Side-chain swaps in a minibinder against a bacterial oxidoreductase domain protein

The target is a bacterial NADP-dependent oxidoreductase domain-containing protein.

Target sequence: MSNRMNKMNRREFIGGTMAATVAMATGTATAFADSGQQSKKKTVKDLPYNPRTHKAMPTRNLGKTGYQVGIFSLGGQATLEIKGKEKDSVDIINRAIDLGVNYIDTAAGYGNGVSEINIGRVLKDRRNEVFQTSKTADRTYDGSMQLLEKTLKQLQTDHLDLWQLHNVRTQDELDKIFSKDGALKALLKAREDGMVRFLGVRVFATEFRTNGRN

Starting binder sequence: MLEKAYEYLDELAEAYYKFLRENGYPDDEEVDSDFIVFLTFYFKGKKVEIIMPISEIRRRRRR

Co-folded model of the target and the binder:
């Protein structure tokens, strides 16, 4: 049907929205003293599972979470954030999950919420098949909690698997995030309340060949 | 070469643990294992991400 369009264009489309490369740094001196008691069952949500991922692509452990994320992930920008492209977006998301994608990246700011809304149209029926993430760019407690509530409504789910501080670049941002009423407090509260399972921060290294004179 | 990125990670980890201490949060291995750092940088024009739990950054700071 489309040898001319062969899969490279679709891979670029999916890969182009997700520039995330999952590279596991070292490992994990993971000697847990896990007692195995049932005390943790009240706060732990089951991780999702896409049974197609293992046969479709290599996976990597996401940090120390135990979640085996496929090396190809679906990104929430590009088509998914475009207003008026709902059918295309839903088709793309369903197709990605069918092909074994098990991790969907998005953010509250993508398309002014359009990305989350389109993903939510699929998640209402397929939530347990994907590790669903989002991000807050708000550095305050109140703003981040407001964004989280909006995110959960738009994704049509009661929880995220991962909630991240978006694109932290500067010391001033760190100071605000880690202040008394900063966004870290929101992340910790959201985890405590069961609204998110894992927390994260996306940090940009500002220089690799900088002048370094100081 | 990535030294400035690691210095920034050190600042991040220090701020995180200071926040925990000052606000009465325990130094909780479970929470630290649930807190994931995505270090993003560009190498030869391509975006690269390194993914690690925040506890990994604390271990690297011990000298």
């Amino acid at each position: 049907m489309s040898n001319r369009m062969n899969k490279m264009n679709r891979r670029e489309f999916i890969g182009g929205t997700m520039a995330a490369t999952v590279a596991m740094a070292t490992g994990t001196a993971t000697a847990f003293a896990d007692s195995g008691q049932q005390s943790k069952k009240k706060t732990v949500k089951d991780l999702p599972y896409n049974p197609r991922t293992h046969k479709a692509m290599p996976t990597r452990n996401l940090g120390k979470t135990g979640y085996q994320v496929g090396i190809f992930s679906l990104g929430g920008q590009a088509t998914l954030e475009i207003k008026g492209k709902e059918k295309d977006s839903v088709d793309i998301i369903n197709r990605a999950i069918d092909l074994g994608v098990n991790y969907i990246d998005t953010a509250a700011g993508y398309g002014n919420g359009v990305s989350e809304i389109n993903i939510g149209r699929v998640l209402k029926d397929r939530r347990n098949e994907v590790f669903q993430t989002s991000k807050t760019a708000d550095r305050t407690y109140d703003g981040s909690m407001q964004l989280l509530e909006k995110t959960l409504k738009q994704l049509q789910t009661d929880h995220l698997d991962l909630w991240q501080l978006h694109n932290v670049r500067t010391q001033d941002e760190l100071d605000k995030i880690f202040s008394k009423d900063g966004a870290l407090k929101a992340l910790l509260k959201a985890r405590e309340d069961g609204m998110v399972r894992f927390l994260g921060v996306r940090v940009f290294a500002t220089e690799f060949r900088t002048n370094g004179r100081n | 070469m990535l030294e400035k990125a690691y210095e920034y990670l050190d600042e991040l980890a220090e701020a995180y643990y200071k926040f925990l201490r000052e606000n009465g949060y325990p130094d909780d291995e479970e929470v630290d294992s649930d807190f994931i750092v995505f270090l993003t940088f560009y190498f030869k024009g391509k975006k690269v991400e390194i993914i690690m739990p925040i506890s990994e950054i604390r271990r690297r700071r011990r000298r």

Every structure and binding outcome here comes from prediction, and none has been measured.

Trial 1 is E29S/I50K, after which the binder is predicted to hold the target about as tightly as the starting design does. Binder position 29 has no lasting partner either way, and the lysine at 50 gives up only a glancing touch on target A25. The binder settles a little differently, but neither side chain seems to contribute much. The starting design remains the current lead.

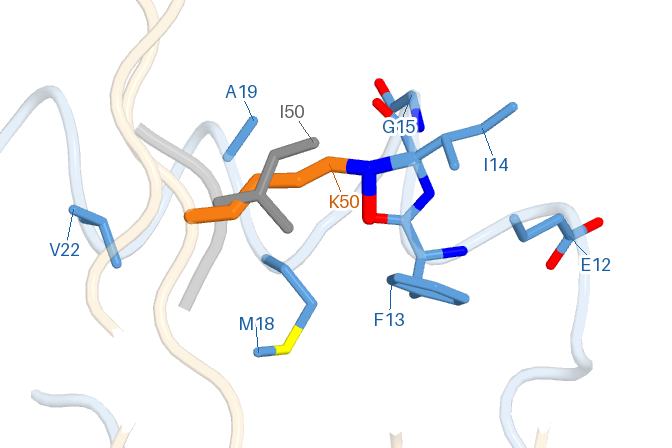
I50K with the old binder laid onto the new pose, the old side chain gray, the new one orange, and target residues including F13, I14, M18 and V22 blue. Only one of the repeated predictions is pictured each time, with dashes for its possible hydrogen bonds; the text follows the consensus of the predictions, so the two can differ.

Given D34E/F35L in trial 2, predicted binding stays level. Binder D34 forms salt bridges with target R191 and R197, whereas the longer glutamate pairs with target K64. Leucine at 35 keeps target L199, G200 and V201 but falls short of L184 and L187. New polar contacts, including a hydrogen bond from the binder's D32 backbone to target R191, may offset the losses. Neither swap is kept.

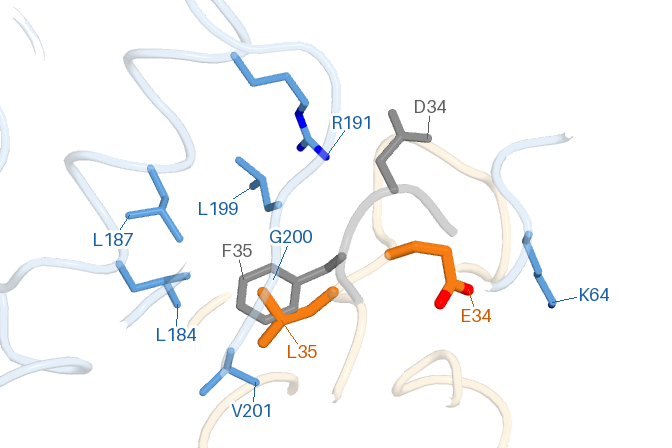
D34E/F35L with target K64, L184, L187, R191 and L199 to V201.

Trial 3 makes N23Q/P53I, and predicted affinity worsens sharply. Binder residue 23 only grazes the target before and after, while isoleucine at 53 adds target G63 to the proline's contact with K64. Those changes hardly explain the drop. The binder does lose the salt bridge from its D34 to target R197, and it may miss the backbone restraint of proline.

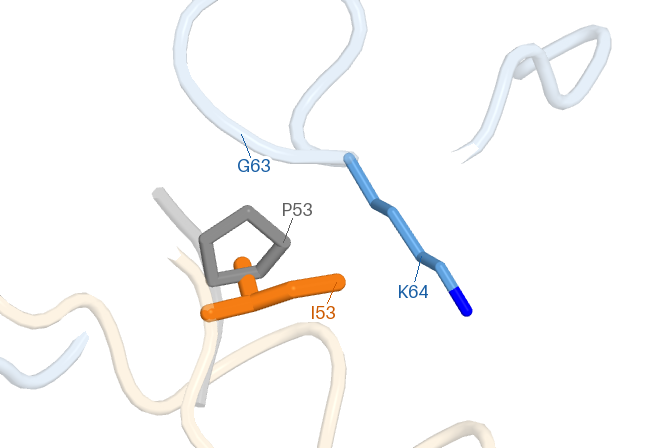
P53I beside target G63 and K64.

After A15F/P53K in trial 4, the modelled binder holds on more loosely than the current lead. Phenylalanine in the first helix reaches target L174 as well as F178, and the new lysine hydrogen-bonds to the backbone of target K64. However, the binder moves and its D34 loses the salt bridge to target R191, which may outweigh these additions.

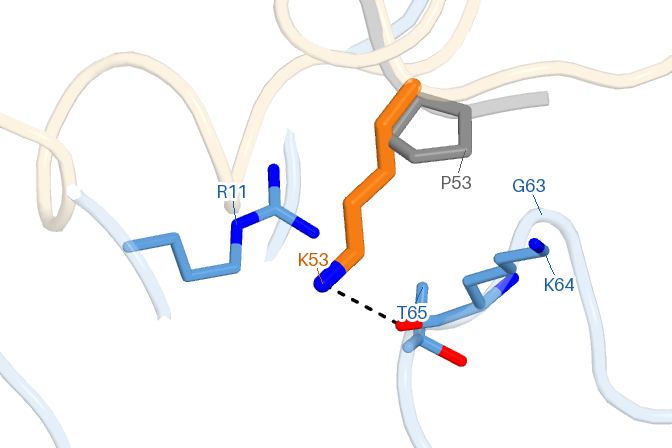
P53K with target R11, G63, K64 and T65, the old binder superposed on the new pose.

With F35V/E56I in trial 5, predicted binding drops. Binder F35, on the first strand, spans target L184, L187, L199, G200 and V201, and valine reaches only L199. Isoleucine at 56, in the third helix, picks up target F32. Poorer coverage of the hydrophobic patch is a plausible cause, since the leucine tolerated earlier retains more of it.

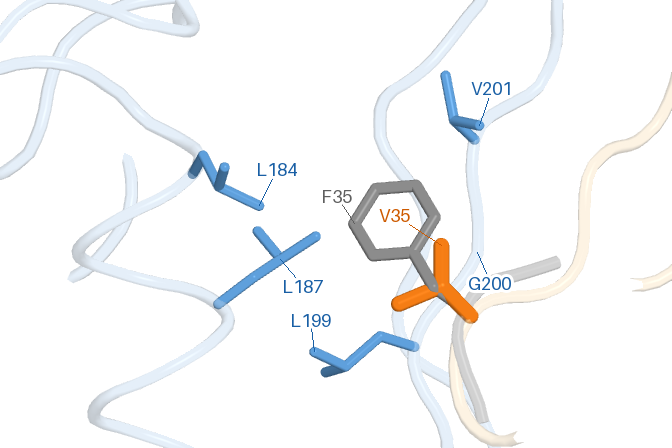
F35V with target L184, L187 and L199 to V201.

Trial 6 brings L12I/A15R, and computed affinity improves. Both original residues, in the binder's first helix, rest against target F178. Isoleucine at 12 moves to target L174, while arginine at 15 lies along L174 and F178, hydrogen-bonds to Q171 and forms a salt bridge with D175. Arginine seems well matched to this target helix, offering an aliphatic stem to its greasy part and a charged tip to its polar edge, though the two swaps are not tested apart. This becomes the current lead.

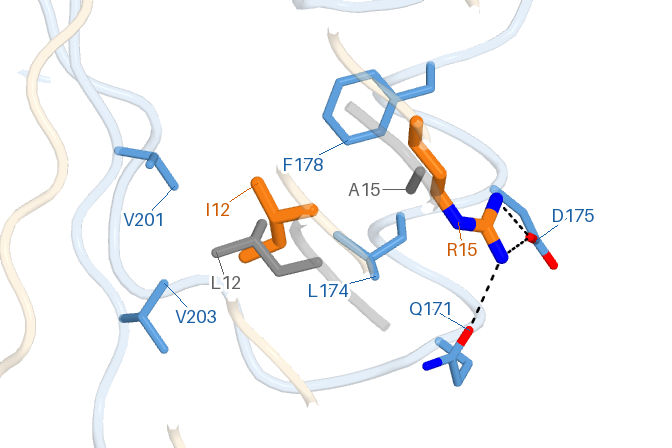
L12I/A15R with target Q171, L174, D175, F178, V201 and V203.

After Y16G/T40Q in trial 7, the binder is expected to hold on far more loosely than the current lead. Glutamine at 40 preserves the threonine's backbone hydrogen bonds to target V203 and A205 and its contact with F204. Binder Y16 lies against target F178 and L184, whereas glycine scarcely reaches F178. I suspect the glycine, which both removes a large ring and tends to destabilize helices.

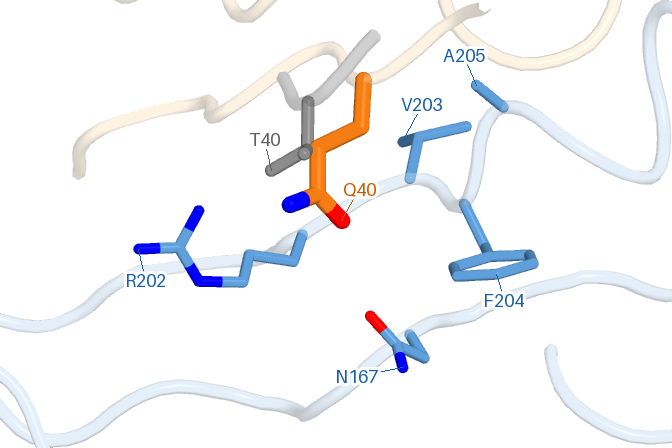
T40Q with target N167 and R202 to A205.

Given L39V/K47E in trial 8, predicted binding rises. The direct contacts do not explain it: valine at 39 draws back from target V203 and A205, and glutamate at 47 loses a faint touch on target F204. As the binder resettles, its Y8 meets target A205 and its I12 meets target F178 and V203, so the smaller strand residue may make room for the helix. Both swaps join the current lead.

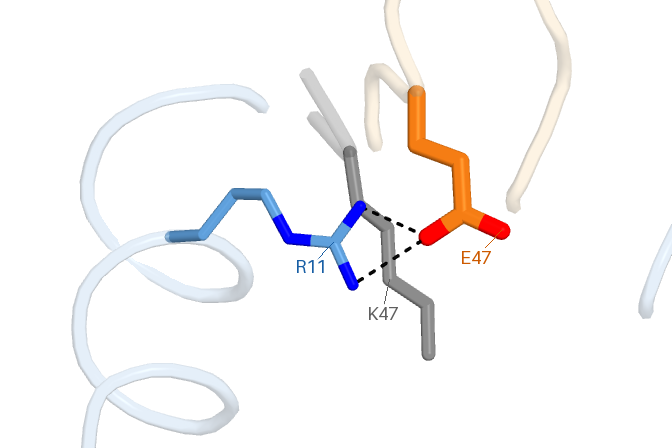
K47E with target R11, the old binder superposed on the new pose.

Trial 9 introduces I36S/E56A, and predicted affinity is much worse. Serine at 36 keeps the backbone hydrogen bonds to target L199 and V201, and alanine at 56 loses only marginal contacts with target A23 and K64. Serine favors a strand less than isoleucine does, which may loosen this segment. Consistent with that, the neighboring binder F35 comes away from target L184.

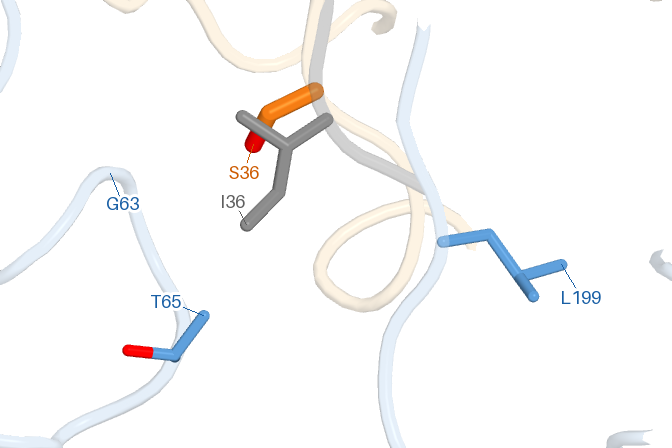
I36S with target G63, T65 and L199.

After Y25M/D34I in trial 10, the modelled grip is far looser than the current lead's. Methionine at 25 still touches target L188, as the tyrosine does. Isoleucine at 34 keeps the backbone bond to target L199 but cannot form the salt bridges to R191 and R197. The glutamate in trial 2 also loses those but finds another basic partner, so the trouble may lie in removing the charge altogether.

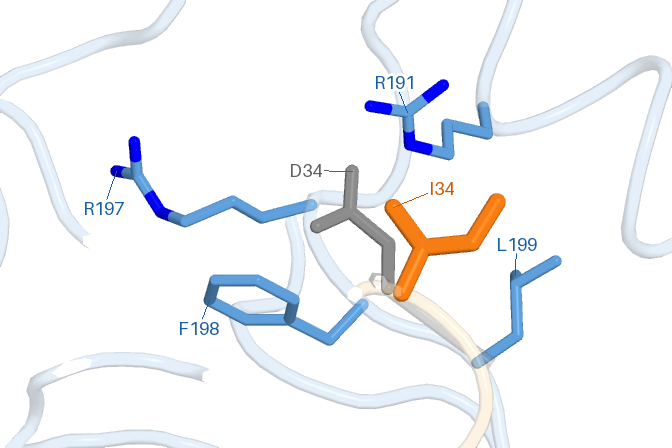
D34I with target R191, R197, F198 and L199.

With F35Q/E56S in trial 11, predicted binding falls steeply. Glutamine at 35 retains only target L199 out of the whole patch under the phenylalanine, and serine at 56 has no lasting contact. A polar amide seems a poor fit among these leucines. Still, binder E56 is also replaced in trials 5 and 9, so its loss could contribute to all three results.

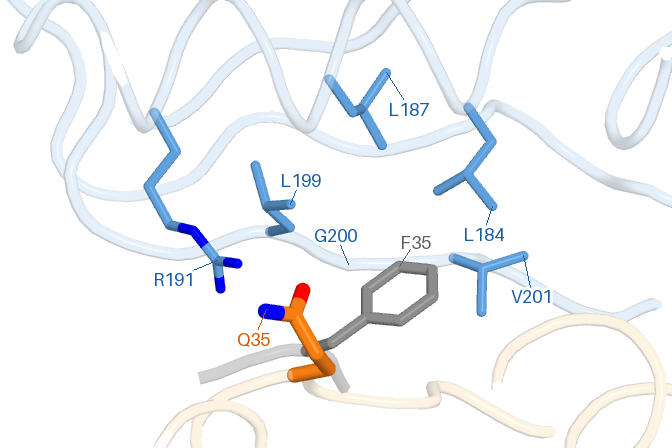
F35Q with target L184, L187, R191 and L199 to V201.

Trial 12 makes Y42F/E49S, and computed affinity worsens. Without its hydroxyl, the ring at binder position 42 moves from target T206 to F204. Serine at 49, on the second strand, gives up the salt bridge to target R202 and merely brushes A23. The lost charge pair is the simplest explanation, although the ring's move could matter too.

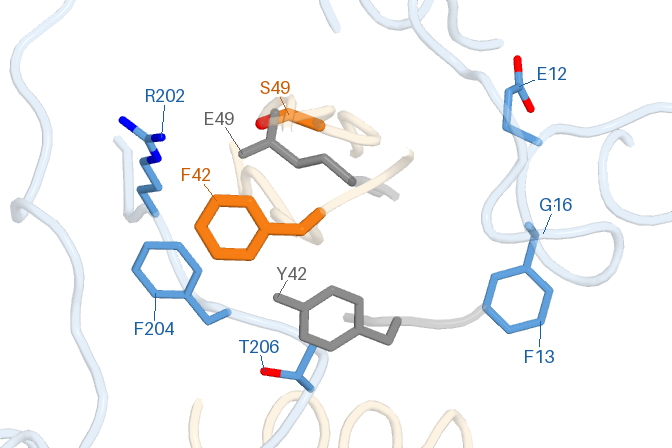
Y42F/E49S with target E12, F13, G16, R202, F204 and T206.

After Y8L/R59K in trial 13, the binder is predicted to hold on more tightly than the current lead. Leucine at 8 keeps the tyrosine's contacts with target A205 and F208 and adds V203, and binder Y42 gains a backbone hydrogen bond to target T206. Lysine at 59 sits near the like charge of target K64, which is unlikely to help. The leucine's fit on this nonpolar surface therefore looks the likelier benefit, even though binder I12 leaves target L174 and F178. Both swaps are carried forward.

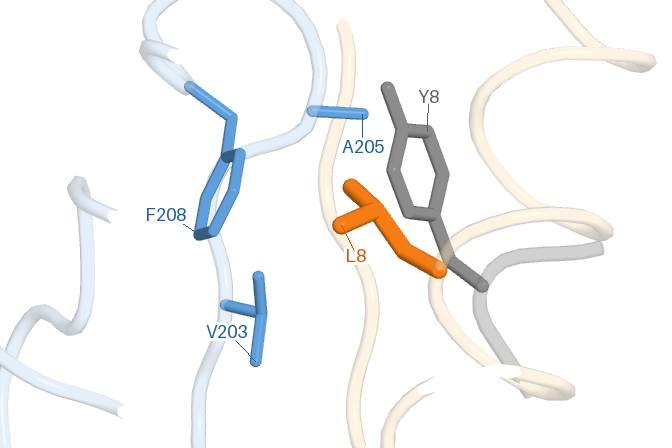
Y8L with target V203, A205 and F208.

Given K44N/V48K in trial 14, predicted binding stays level. Binder position 44 is in a loop and 48 is on the second strand, and neither engages the target before or after, which probably accounts for the indifference. The current lead is unchanged.

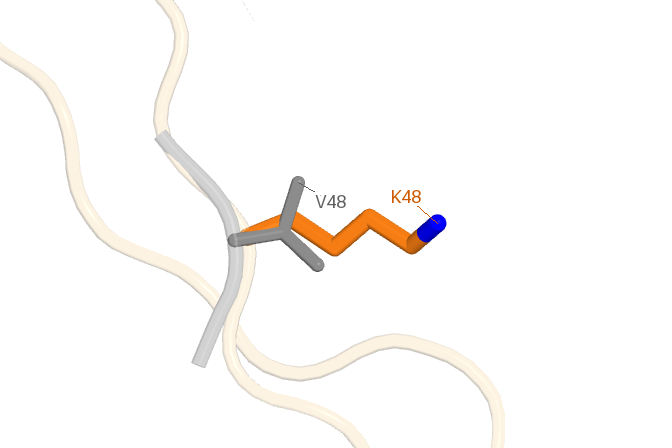
V48K, the old binder superposed on the new pose, with no target residue near enough to draw.

Trial 15 tries V48K/I54V, and modelled affinity is maintained. The lysine again finds no partner, and position 54, in the binder's third helix, makes no lasting contact as either isoleucine or valine. Neither swap is retained.

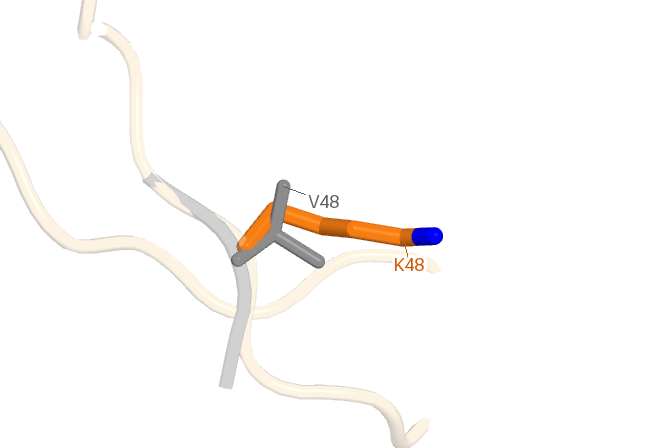
V48K in an overlay of the old binder on the new pose, with no target residue in drawing range.

After L2I/P53T in trial 16, the binder is expected to hold on about as tightly as the current lead, which stays in place. Binder residue 2 remains off the interface, and threonine at 53 only skims target K64, where the proline sits firmly. Proline is evidently dispensable in this background, so lost rigidity alone is a weak explanation for trials 3 and 4.

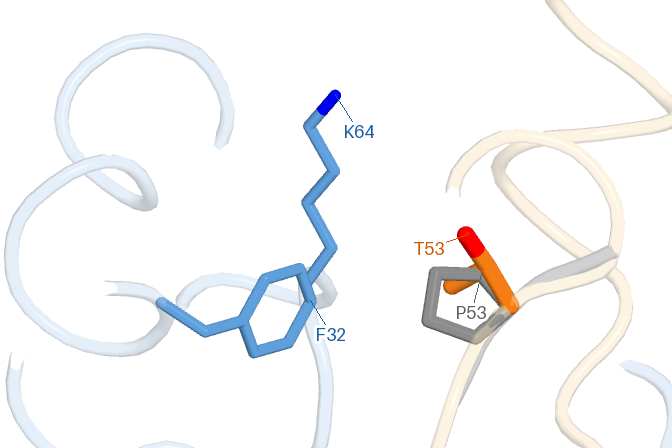
P53T with target F32 and K64, the old binder superposed on the new pose.

With E11N/K44N in trial 17, predicted binding drops. Asparagine at 11 hydrogen-bonds to target Q171 just as the glutamate does, but the binder moves and its R15 loses target Q171 and L174. Since K44N makes no contact and is tolerated in trial 14, E11N is the likelier cause. The glutamate may help position the arginine one helical turn away.

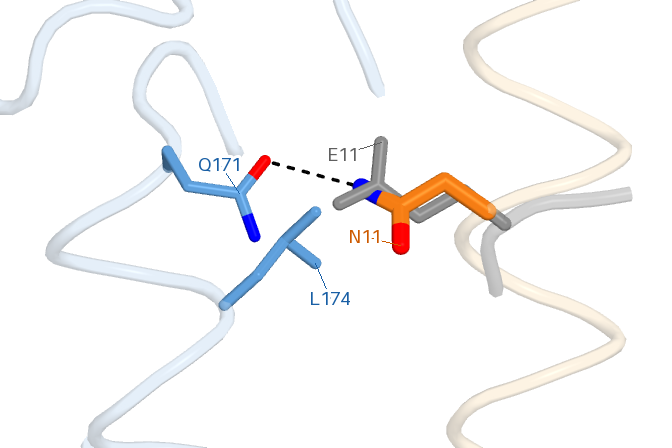
E11N with target Q171 and L174.

Trial 18 makes Y25S/F35Y, and predicted affinity worsens greatly. Serine in the binder's loop no longer reaches target L188. Tyrosine at 35 keeps all of the phenylalanine's contacts but brings a hydroxyl into a hydrophobic patch. Either the lost loop contact or the cost of burying that hydroxyl could be responsible.

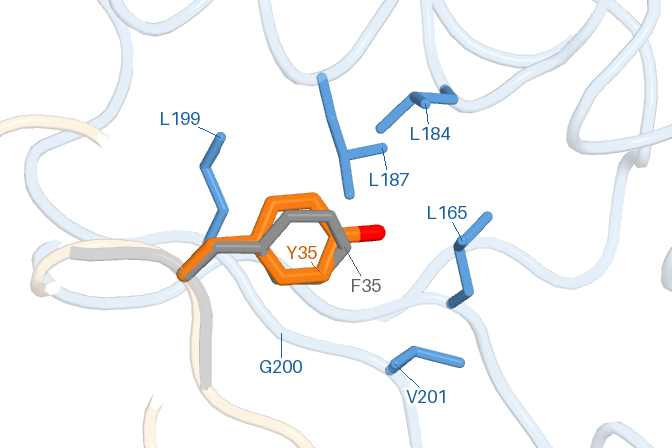
F35Y with target L165, L184, L187 and L199 to V201, the old binder superposed on the new pose.

The best design is the one from trial 13, carrying Y8L/L12I/A15R/L39V/K47E/R59K. It is predicted to bind far better than the start, and its interface is modelled with confidence.

Final binder sequence: MLEKAYELLDEIAERYYKFLRENGYPDDEEVDSDFIVFVTFYFKGKEVEIIMPISEIRKRRRR

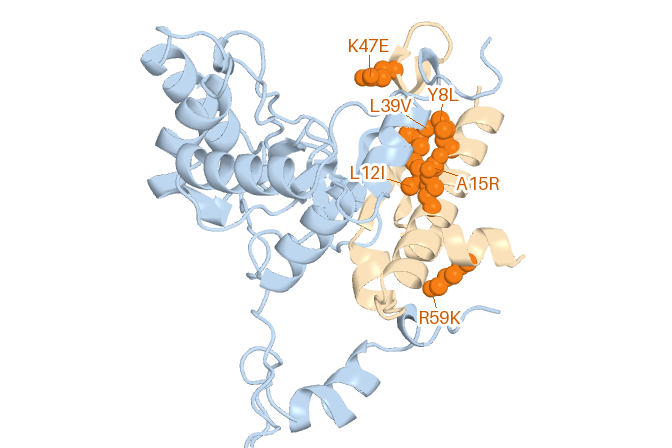
The whole final complex, with the target pale blue, the binder pale orange and the side chains that differ from the start as orange spheres.

The predictions favor a binder that pairs a strand with the target's L199 to A205 stretch, through backbone hydrogen bonds from binder positions 34, 36, 38 and 40, and lays a helix over the adjoining hydrophobic surface. On that helix they favor aliphatic residues at 8 and 12 near target V203, aromatics at 16 and 19 against target L184, and arginine at 15 reaching target Q171 and D175, with glutamate at 11 beside it. On the strand they favor a sizable nonpolar residue at 35, isoleucine at 36 and valine at 39, the last tested only together with glutamate at 47. Around this core, the best design keeps binder Y25 on target L188 and sets acids against the target's basic residues: binder D34 against R191 and R197, E49 against R202, and E56 against K64.

The predictions disfavor designs that neutralize those acids, put a small or polar residue at 35, or cut positions 16, 25 or 36 down to glycine or serine. The swaps tried at binder positions 2, 29, 48, 50 and 54 make little difference. Because every trial changes two residues, each preference for a single position remains an inference.